# Editing a nanobody against ClpS

The target is the ATP-dependent Clp protease adapter protein ClpS from Pseudomonadota.

Target sequence: MSNWKELTESQQGTEELTKERVEEPPRYHVVLLNDDYTPMDFVVEVLRRFFNMDSEKATEIMLTIHYKGKARCGTYSAEIAETKVDQVVRYAAENQHPLQCSMEKA

Starting nanobody, numbered sequentially along the chain: QVQLQESGGGLVQPGGSLRLSCAASGSISSFYNIGWYRQPPGKQREWVATINRSDNTVYADSVKGRFAISRDNAKNTVYLQMNDLKPEDTAVYYCNANRGSSKSWGQGTQVTVSS

Folding the sequences together gives this model.
């Protein structure tokens, strides 16, 4: 009887310790990249629509993209970050813009 | 860092066709955006076409209906099919791709359209 209890608690404890010792799942930054062809107003719209920014923040980030070449727009789990990237590039293509979006490990 | 190499440029008469290739050093399925750009003589580089991971394509107005961008993931290669070429298409053509937050550029391939 103690073997089953001890093995179960040990196995459960080991799994919990293993999960606790394992680093959190990687997070990813979603990044917009400057291309010199996508209108600034469209970039602001993307930031507001997909990254929940207000007008002031979206304008600040758009200017960072323009002058610094790129900006991080949000940090998410891998799955959410990929979804955000796909949404942005699809939306840009639908609006005939070459806007570049990617993600990088945080 | 992804390495990109363009090929397929050359001298062609107006109305002719060329297919450019952009070979990547790694899997292109991981590229979020891949594009073609060109630099005409004495002018700034300009955007031509883009393809994303979902195969959505977008073209500059000057090439719509004449150029087609595509990719072959098995060959890690992106193509630009250029039809009905005009003298104003004369330029060095570059491919560009982004993976992570970095952009990569090829060295370019010359396309010259002249009678």
């Amino acid at each position: 009887m103690s073997n089953w209890k001890e093995l179960t608690e040990s196995q459960q404890g080991t799994e919990e310790l293993t999960k606790e010792r394992v680093e959190e799942p990687p997070r990813y930054h979603v990044v917009l990249l400057n291309d010199d062809y996508t209108p600034m107003d469209f970039v602001v719209e993307v930031l507001r629509r997909f990254f929940n920014m207000d007008s002031e923040k979206a304008t600040e980030i758009m200017l960072t993209i323009h002058y610094k070449g790129k900006a991080r727009c949000g940090t998410y789990s891998a799955e959410i970050a990929e979804t955000k990237v796909d949404q942005v590039v699809r939306y840009a293509a639908e609006n005939q813009h070459p806007l570049q979006c990617s993600m990088e490990k945080a | 860092q992804v390495q990109l190499q363009e090929s397929g440029g050359g001298l062609v008469q107006p109305g002719g066709s060329l297919r450019l290739s952009c070979a990547a050093s790694g899997s292109i399925s991981s590229f979020y955006n891949i594009g073609w750009y060109r630099q005409p003589p004495g002018k700034q580089r300009e955007w031509v076409a883009t393809i994303n991971r979902s195969d959505n394509t977008v073209y500059a107005d000057s090439v719509k209906g004449r150029f087609a961008i595509s990719r072959d993931n098995a060959k890690n290669t992106v193509y630009l099919q250029m039809n009905d070429l005009k003298p104003e298409d004369t330029a060095v053509y570059y491919c560009n791709a982004n993976r992570g937050s970095s952009k990569s550029w090829g060295q370019g391939t010359q396309v010259t359209v002249s009678s």

All structures and effects here are computed, from comparisons of predicted interfaces, and none has been measured.

## Trial 1: Position 98

Changing the binder's CDR3 asparagine 98 to valine is expected to enhance affinity greatly. Asparagine rests against the target's Leu33, and valine keeps that contact while also reaching Gln100. A nonpolar side chain probably suits the neighboring leucine better than an amide, which is costly to strip of water.

Elsewhere, the binder's Ser101 gains a backbone hydrogen bond to the target's Lys70, while bonds to the target's Cys101 and Tyr37 are lost. The valine design becomes the incumbent, the best so far and the basis for further edits.

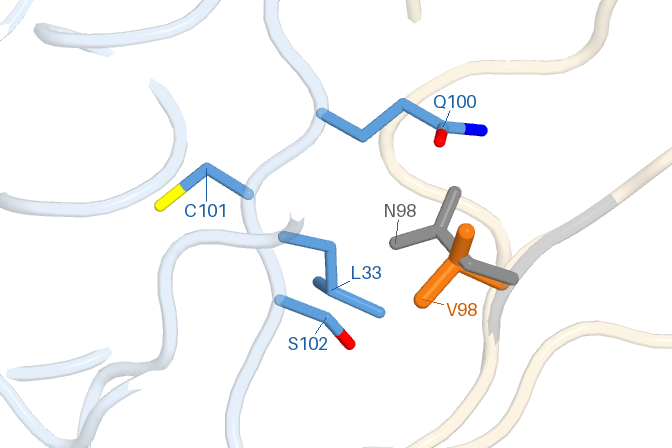
Asparagine 98 (old, gray) to valine (new, orange), with the target's Leu33, Gln100, Cys101 and Ser102 in blue. In every panel, a dashed line is a polar contact in that particular model; some don't hold up in repeat predictions, and the text doesn't count them.

## Trial 2: Position 32

With CDR1 tyrosine 32 changed to lysine, predicted binding is much weaker. The tyrosine lies against the target's Val85, Ser102 and Met103. Lysine forms a salt bridge with the target's Glu82 but loses Met103. The charge pair apparently cannot replace a broad ring bridging helix and strand, and tyrosine stays.

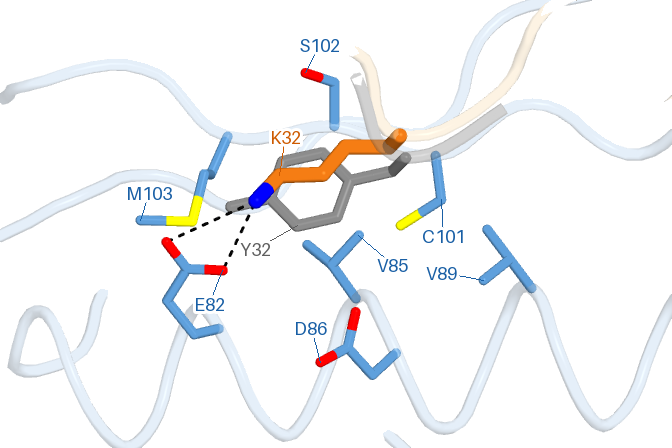
Tyrosine 32 to lysine, with target residues including Glu82, Val85, Ser102 and Met103.

## Trial 3: Position 58

The calculation strongly disfavors changing CDR2 valine 58 to asparagine. Valine touches the target's Ala93, Gln96 and His97. Asparagine keeps the first two and hydrogen-bonds to the His97 backbone, and further contacts appear elsewhere. These gains do not explain the result, though partly burying a polar amide may cost more than they return. The incumbent stands.

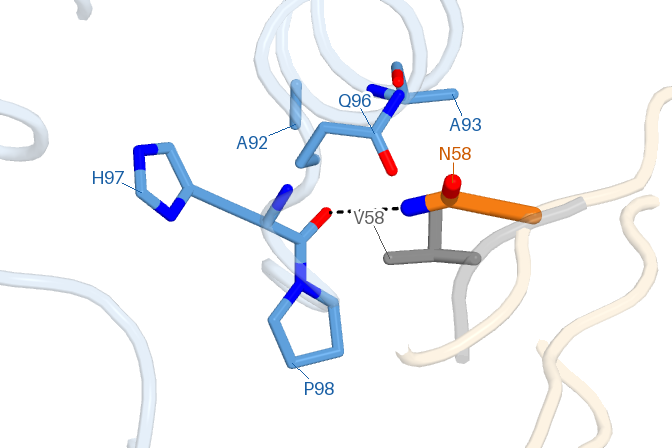
Valine 58 to asparagine, with target residues including Ala93, Gln96 and His97.

## Trial 4: Position 33

Changing CDR1 asparagine 33 to threonine leaves predicted binding about the same. Asparagine hydrogen-bonds to the backbone of the target's Leu99 and touches Gln100. Threonine gives up both and meets the target's Val89, so nonpolar packing may compensate for the lost bond. The edit is not kept.

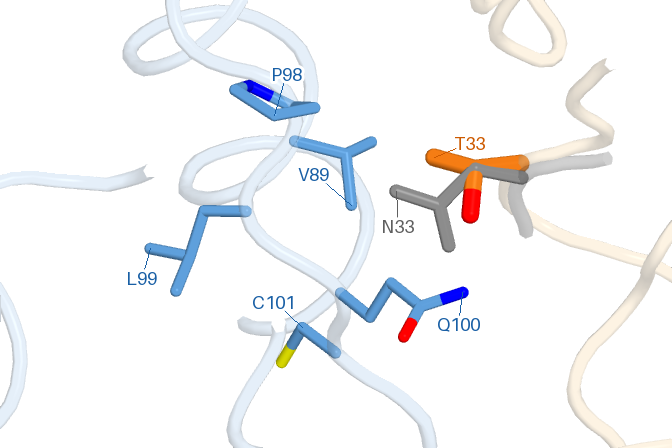
Asparagine 33 to threonine, with target residues including Val89, Leu99 and Gln100.

## Trial 5: Position 101

The calculation is indifferent to changing CDR3 serine 101 to alanine. Serine sits against the target's Val31 and Lys70, with side-chain hydrogen bonds to Lys70 and Glu104. Alanine lacks the hydroxyl, yet touches the same residues and preserves the backbone bond to Lys70. The hydroxyl therefore seems to add little, perhaps because water serves those charged partners equally well. Serine remains.

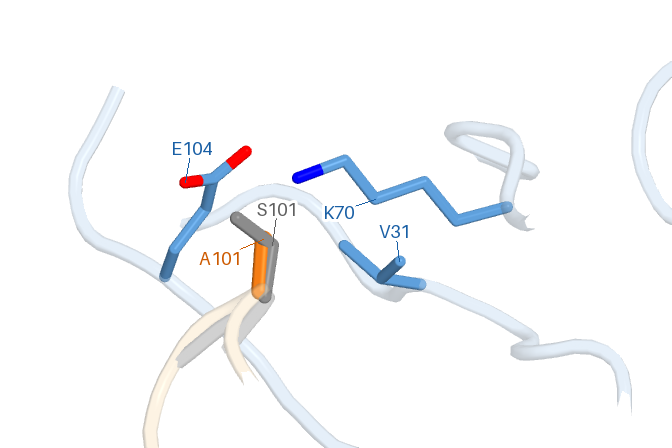
Serine 101 to alanine, beside the target's Val31, Lys70 and Glu104.

## Trial 6: Position 101

Changing serine 101 to tyrosine is expected to reduce affinity. The ring touches the target's Val31, Lys70 and Glu104, and the side chain extends far enough to hydrogen-bond with Arg72. However, serine's bonds to Lys70 and Glu104 disappear, including the backbone bond that alanine preserves. Bulk may prevent the loop from settling closely, and the edit is dropped.

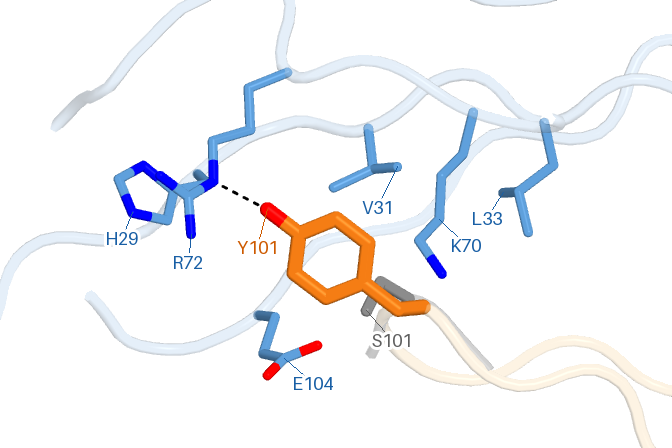
Tyrosine in place of serine 101, with target residues including Val31, Lys70, Arg72 and Glu104.

## Trial 7: Position 101

Predicted binding is weaker when serine 101 is changed to threonine. The bonds to the target's Lys70 survive, and the one to Glu104 gives way to simple contact. Alanine loses that bond without penalty, so the contacts alone do not explain the decline. Taken together, the variants suggest a site that prefers a very small, unbranched side chain. The incumbent keeps serine.

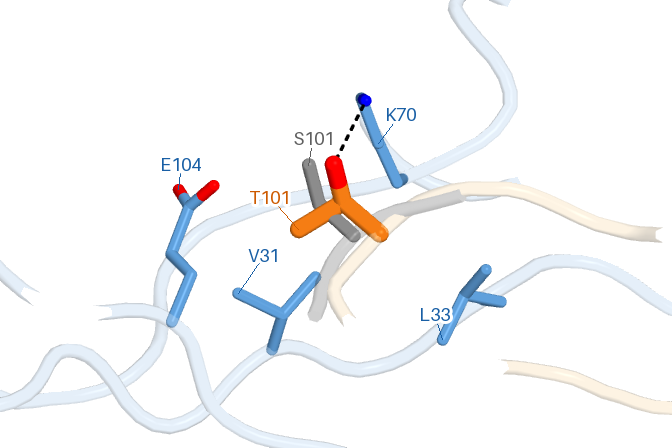
Serine 101 to threonine, near the target's Val31, Leu33, Lys70 and Glu104.

## Trial 8: Position 53

Changing CDR2 arginine 53 to histidine has no clear effect on predicted affinity. Arginine forms a salt bridge with the target's Asp86, whereas histidine only grazes Glu82 and Asp86. Meanwhile, the binder's Ser54 gains a hydrogen bond to Asp86, and its Asn33 switches its bond from the target's Leu99 to Gln100. The salt bridge appears replaceable, possibly because the neighboring serine compensates. Arginine is retained.

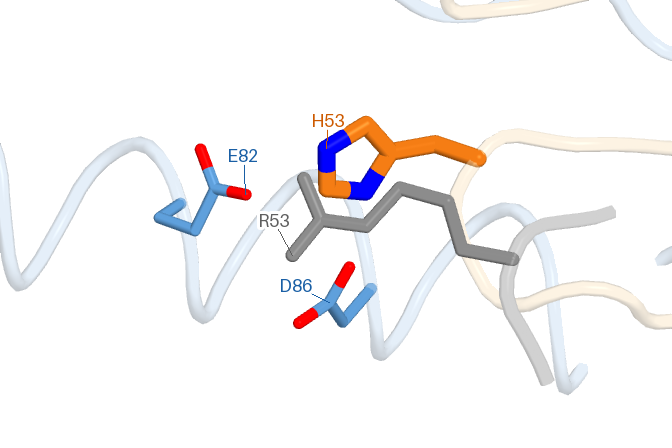
Arginine 53 to histidine, alongside the target's Glu82 and Asp86.

## Trial 9: Position 103

Predicted binding is essentially unchanged by editing CDR3 lysine 103 to arginine. Both residues lie against the target's Leu33 and hydrogen-bond to Gln100 and the Asn34 backbone. Either long, positively charged donor seems able to fill this role, and the incumbent stays as it is.

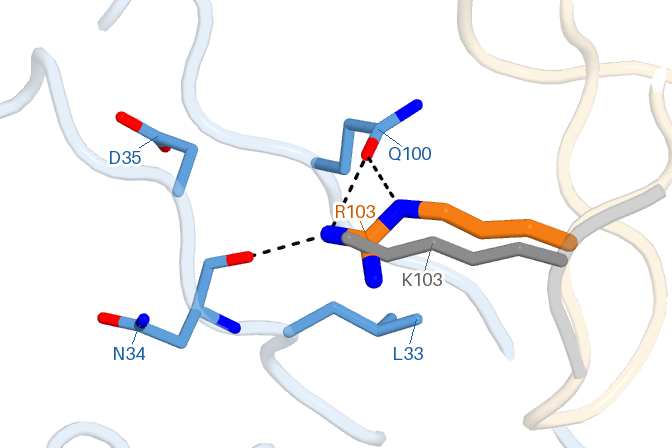
Lysine 103 to arginine, with the target's Leu33, Asn34, Asp35 and Gln100.

## Trial 10: Position 32

Changing tyrosine 32 to asparagine is disfavored by the calculation. The shorter side chain still touches the target's Val85 but no longer reaches Ser102 or Met103, although the binder's Asn33 regains a bond to the target's Cys101 backbone. As with lysine, the decline accompanies loss of the ring and its Met103 contact, suggesting that broad packing matters here. Tyrosine stays.

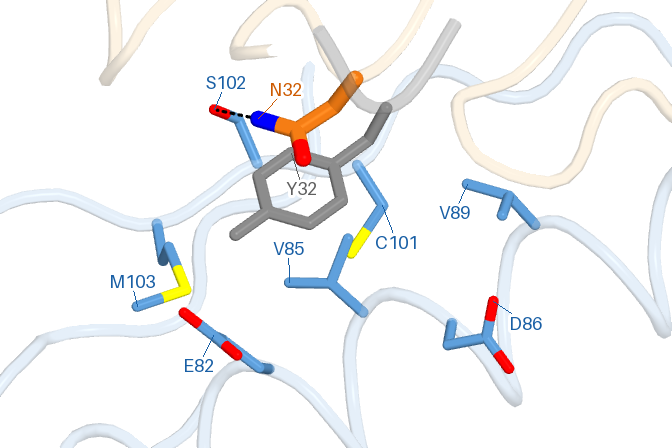
Tyrosine 32 to asparagine, with target residues including Val85, Ser102 and Met103.

## Trial 11: Positions 52 and 100

Changing CDR2 asparagine 52 to lysine and CDR3 glycine 100 to histidine is expected to reduce affinity sharply. In the incumbent, Asn52 touches the target's Val89 and bonds to its backbone, while Gly100 makes a backbone hydrogen bond to the target's Ser102. The variant has no reliably predicted arrangement, so its contacts are unknown. Either larger side chain might obstruct a close approach, but their effects cannot be separated. Neither is kept.

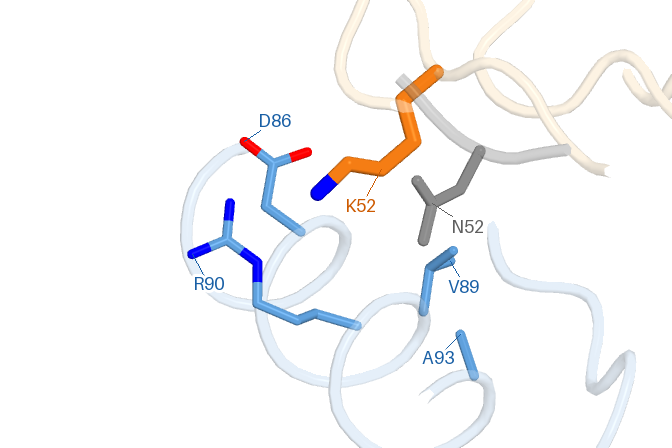
Asparagine 52 to lysine, with the target's Asp86, Val89, Arg90 and Ala93.

## Trial 12: Position 33

With asparagine 33 changed to alanine, predicted binding is far weaker. The model cannot place this binder with confidence, so any explanation is tentative. Alanine cannot make asparagine's side-chain bond to the target's Leu99, and it may be too small to compensate against Val89 as threonine seems to. Asparagine remains.

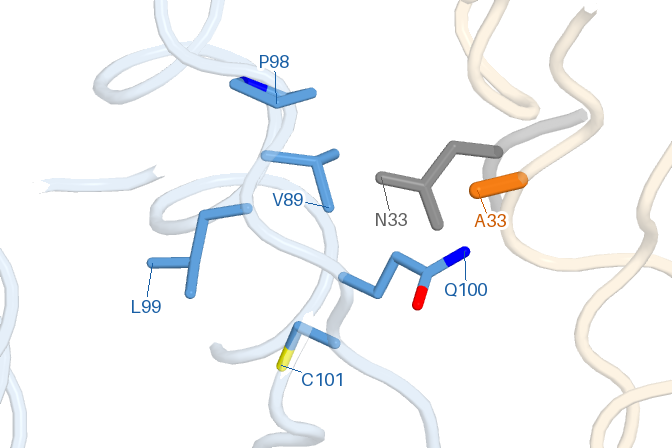
Asparagine 33 to alanine, with target residues including Val89, Leu99 and Gln100.

## Trial 13: Positions 56 and 58

Changing CDR2 asparagine 56 to tryptophan together with valine 58 to glutamate is strongly disfavored by the calculation. Both original residues touch the target's Ala93, and valine also meets Gln96 and His97. No dependable structure emerges for the variant. Tryptophan could crowd the helix, or glutamate could be repelled by the target's nearby Glu94, but neither edit is isolated. The incumbent stands.

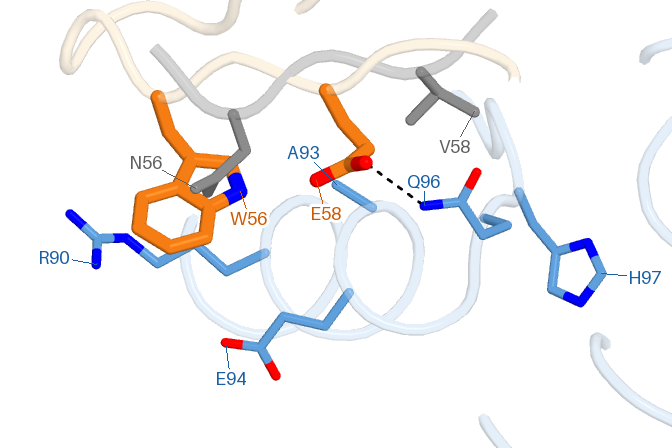
Asparagine 56 to tryptophan and valine 58 to glutamate, with the target's Arg90, Ala93, Glu94, Gln96 and His97.

## Trial 14: Positions 32 and 33

Predicted binding is much weaker after changing tyrosine 32 to isoleucine and asparagine 33 to serine. The pair removes both the ring against the target's Val85, Ser102 and Met103 and the amide bonded to Leu99. The new binding geometry is too uncertain to interpret. Both positions are sensitive in earlier trials, so either edit could be responsible, and both are discarded.

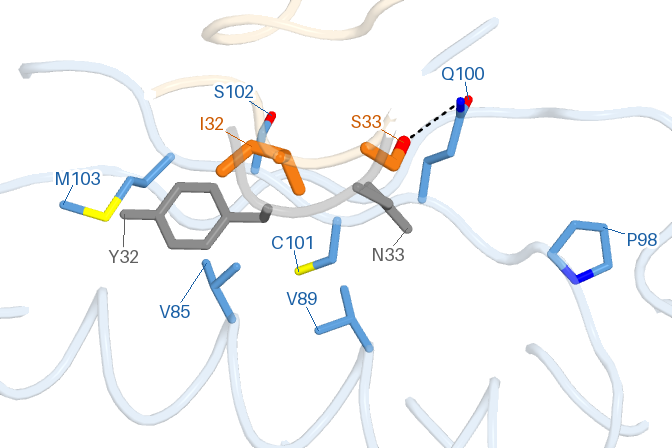
Tyrosine 32 to isoleucine and asparagine 33 to serine, with target residues including Val85, Val89, Gln100 and Met103.

## Trial 15: Position 56

Changing asparagine 56 to aspartate is expected to enhance affinity. Aspartate preserves the contact with the target's Ala93 and adds a salt bridge to Arg90. Because the two side chains have nearly the same shape, the gain probably comes from adding a complementary charge without disturbing the fit. This design becomes the incumbent.

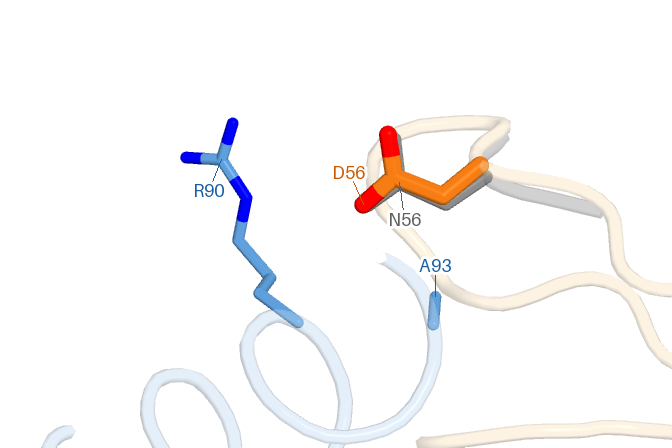
Asparagine 56 to aspartate, beside the target's Arg90 and Ala93.

## Trial 16: Positions 52 and 58

The calculation favors changing asparagine 52 to threonine together with valine 58 to alanine. Threonine stays against the target's Val89, while alanine keeps Ala93 and Gln96 but releases His97.

The binder's Tyr32 and Asn33 now also touch the target's Val89, and its framework Tyr37 meets the target's Tyr37. In exchange, the binder's Trp47 loses a backbone bond to that target tyrosine, and its Asp56 leaves Ala93. Compact side chains may let the binder settle better against the helix, although neither edit can be credited alone. Both are carried forward.

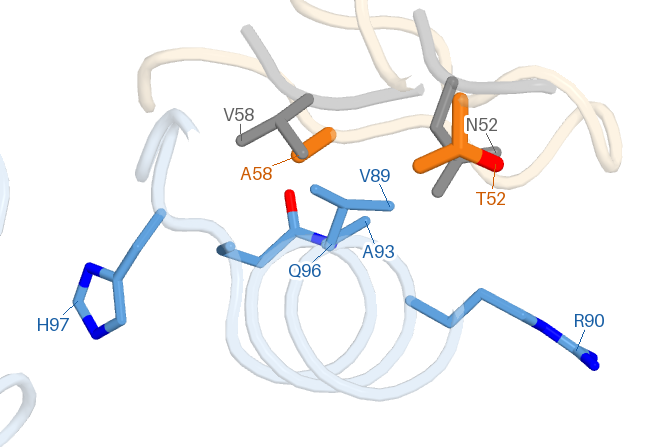
Asparagine 52 to threonine and valine 58 to alanine, with the target's Val89, Arg90, Ala93, Gln96 and His97.

## The resulting design

The best design overall comes from trial 16 and carries Thr52, Asp56, Ala58 and Val98. Its interface is modelled with confidence, and its predicted binding is much stronger than that of the starting nanobody.

Final sequence: QVQLQESGGGLVQPGGSLRLSCAASGSISSFYNIGWYRQPPGKQREWVATITRSDDTAYADSVKGRFAISRDNAKNTVYLQMNDLKPEDTAVYYCNAVRGSSKSWGQGTQVTVSS

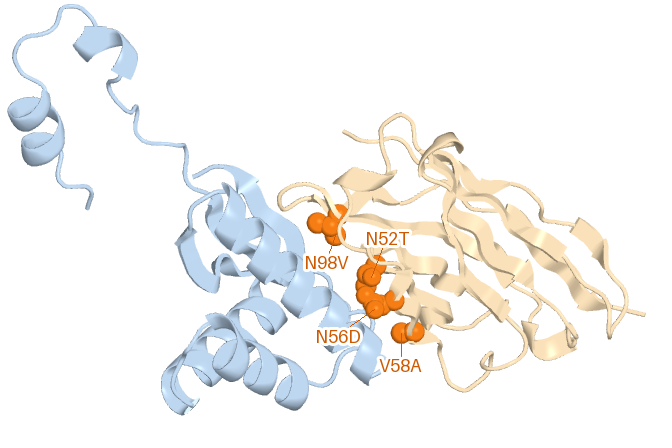
The final complex, with the target pale blue, the binder pale orange and the side chains that differ from the start as orange spheres.

## What the predictions favor against ClpS

On the target's strands, the predictions favor nonpolar packing and a close fit. Valine at binder position 98 covers Leu33 and gives the clearest gain. Binder position 101 prefers serine or alanine, and position 103 accepts lysine or arginine. The binder's Gly100 supplies a backbone bond to the target's Ser102, though it is never tested alone.

Between strand and helix, the binder's Tyr32 spans the target's Val85, Val89 and Met103 and outperforms the replacements tried. Binder position 33 accepts asparagine or threonine. Along the helix, the predictions favor aspartate at binder position 56 opposite the target's Arg90, and the compact pairing of Thr52 and Ala58 against Val89 and Ala93. Binder position 53 tolerates either arginine or histidine.

The predictions argue against losing the ring at binder position 32, shrinking 33 to alanine, placing asparagine at 58 or enlarging 101. An added hydrogen bond or salt bridge does not by itself signal improvement, and appears most useful when the surrounding fit is preserved.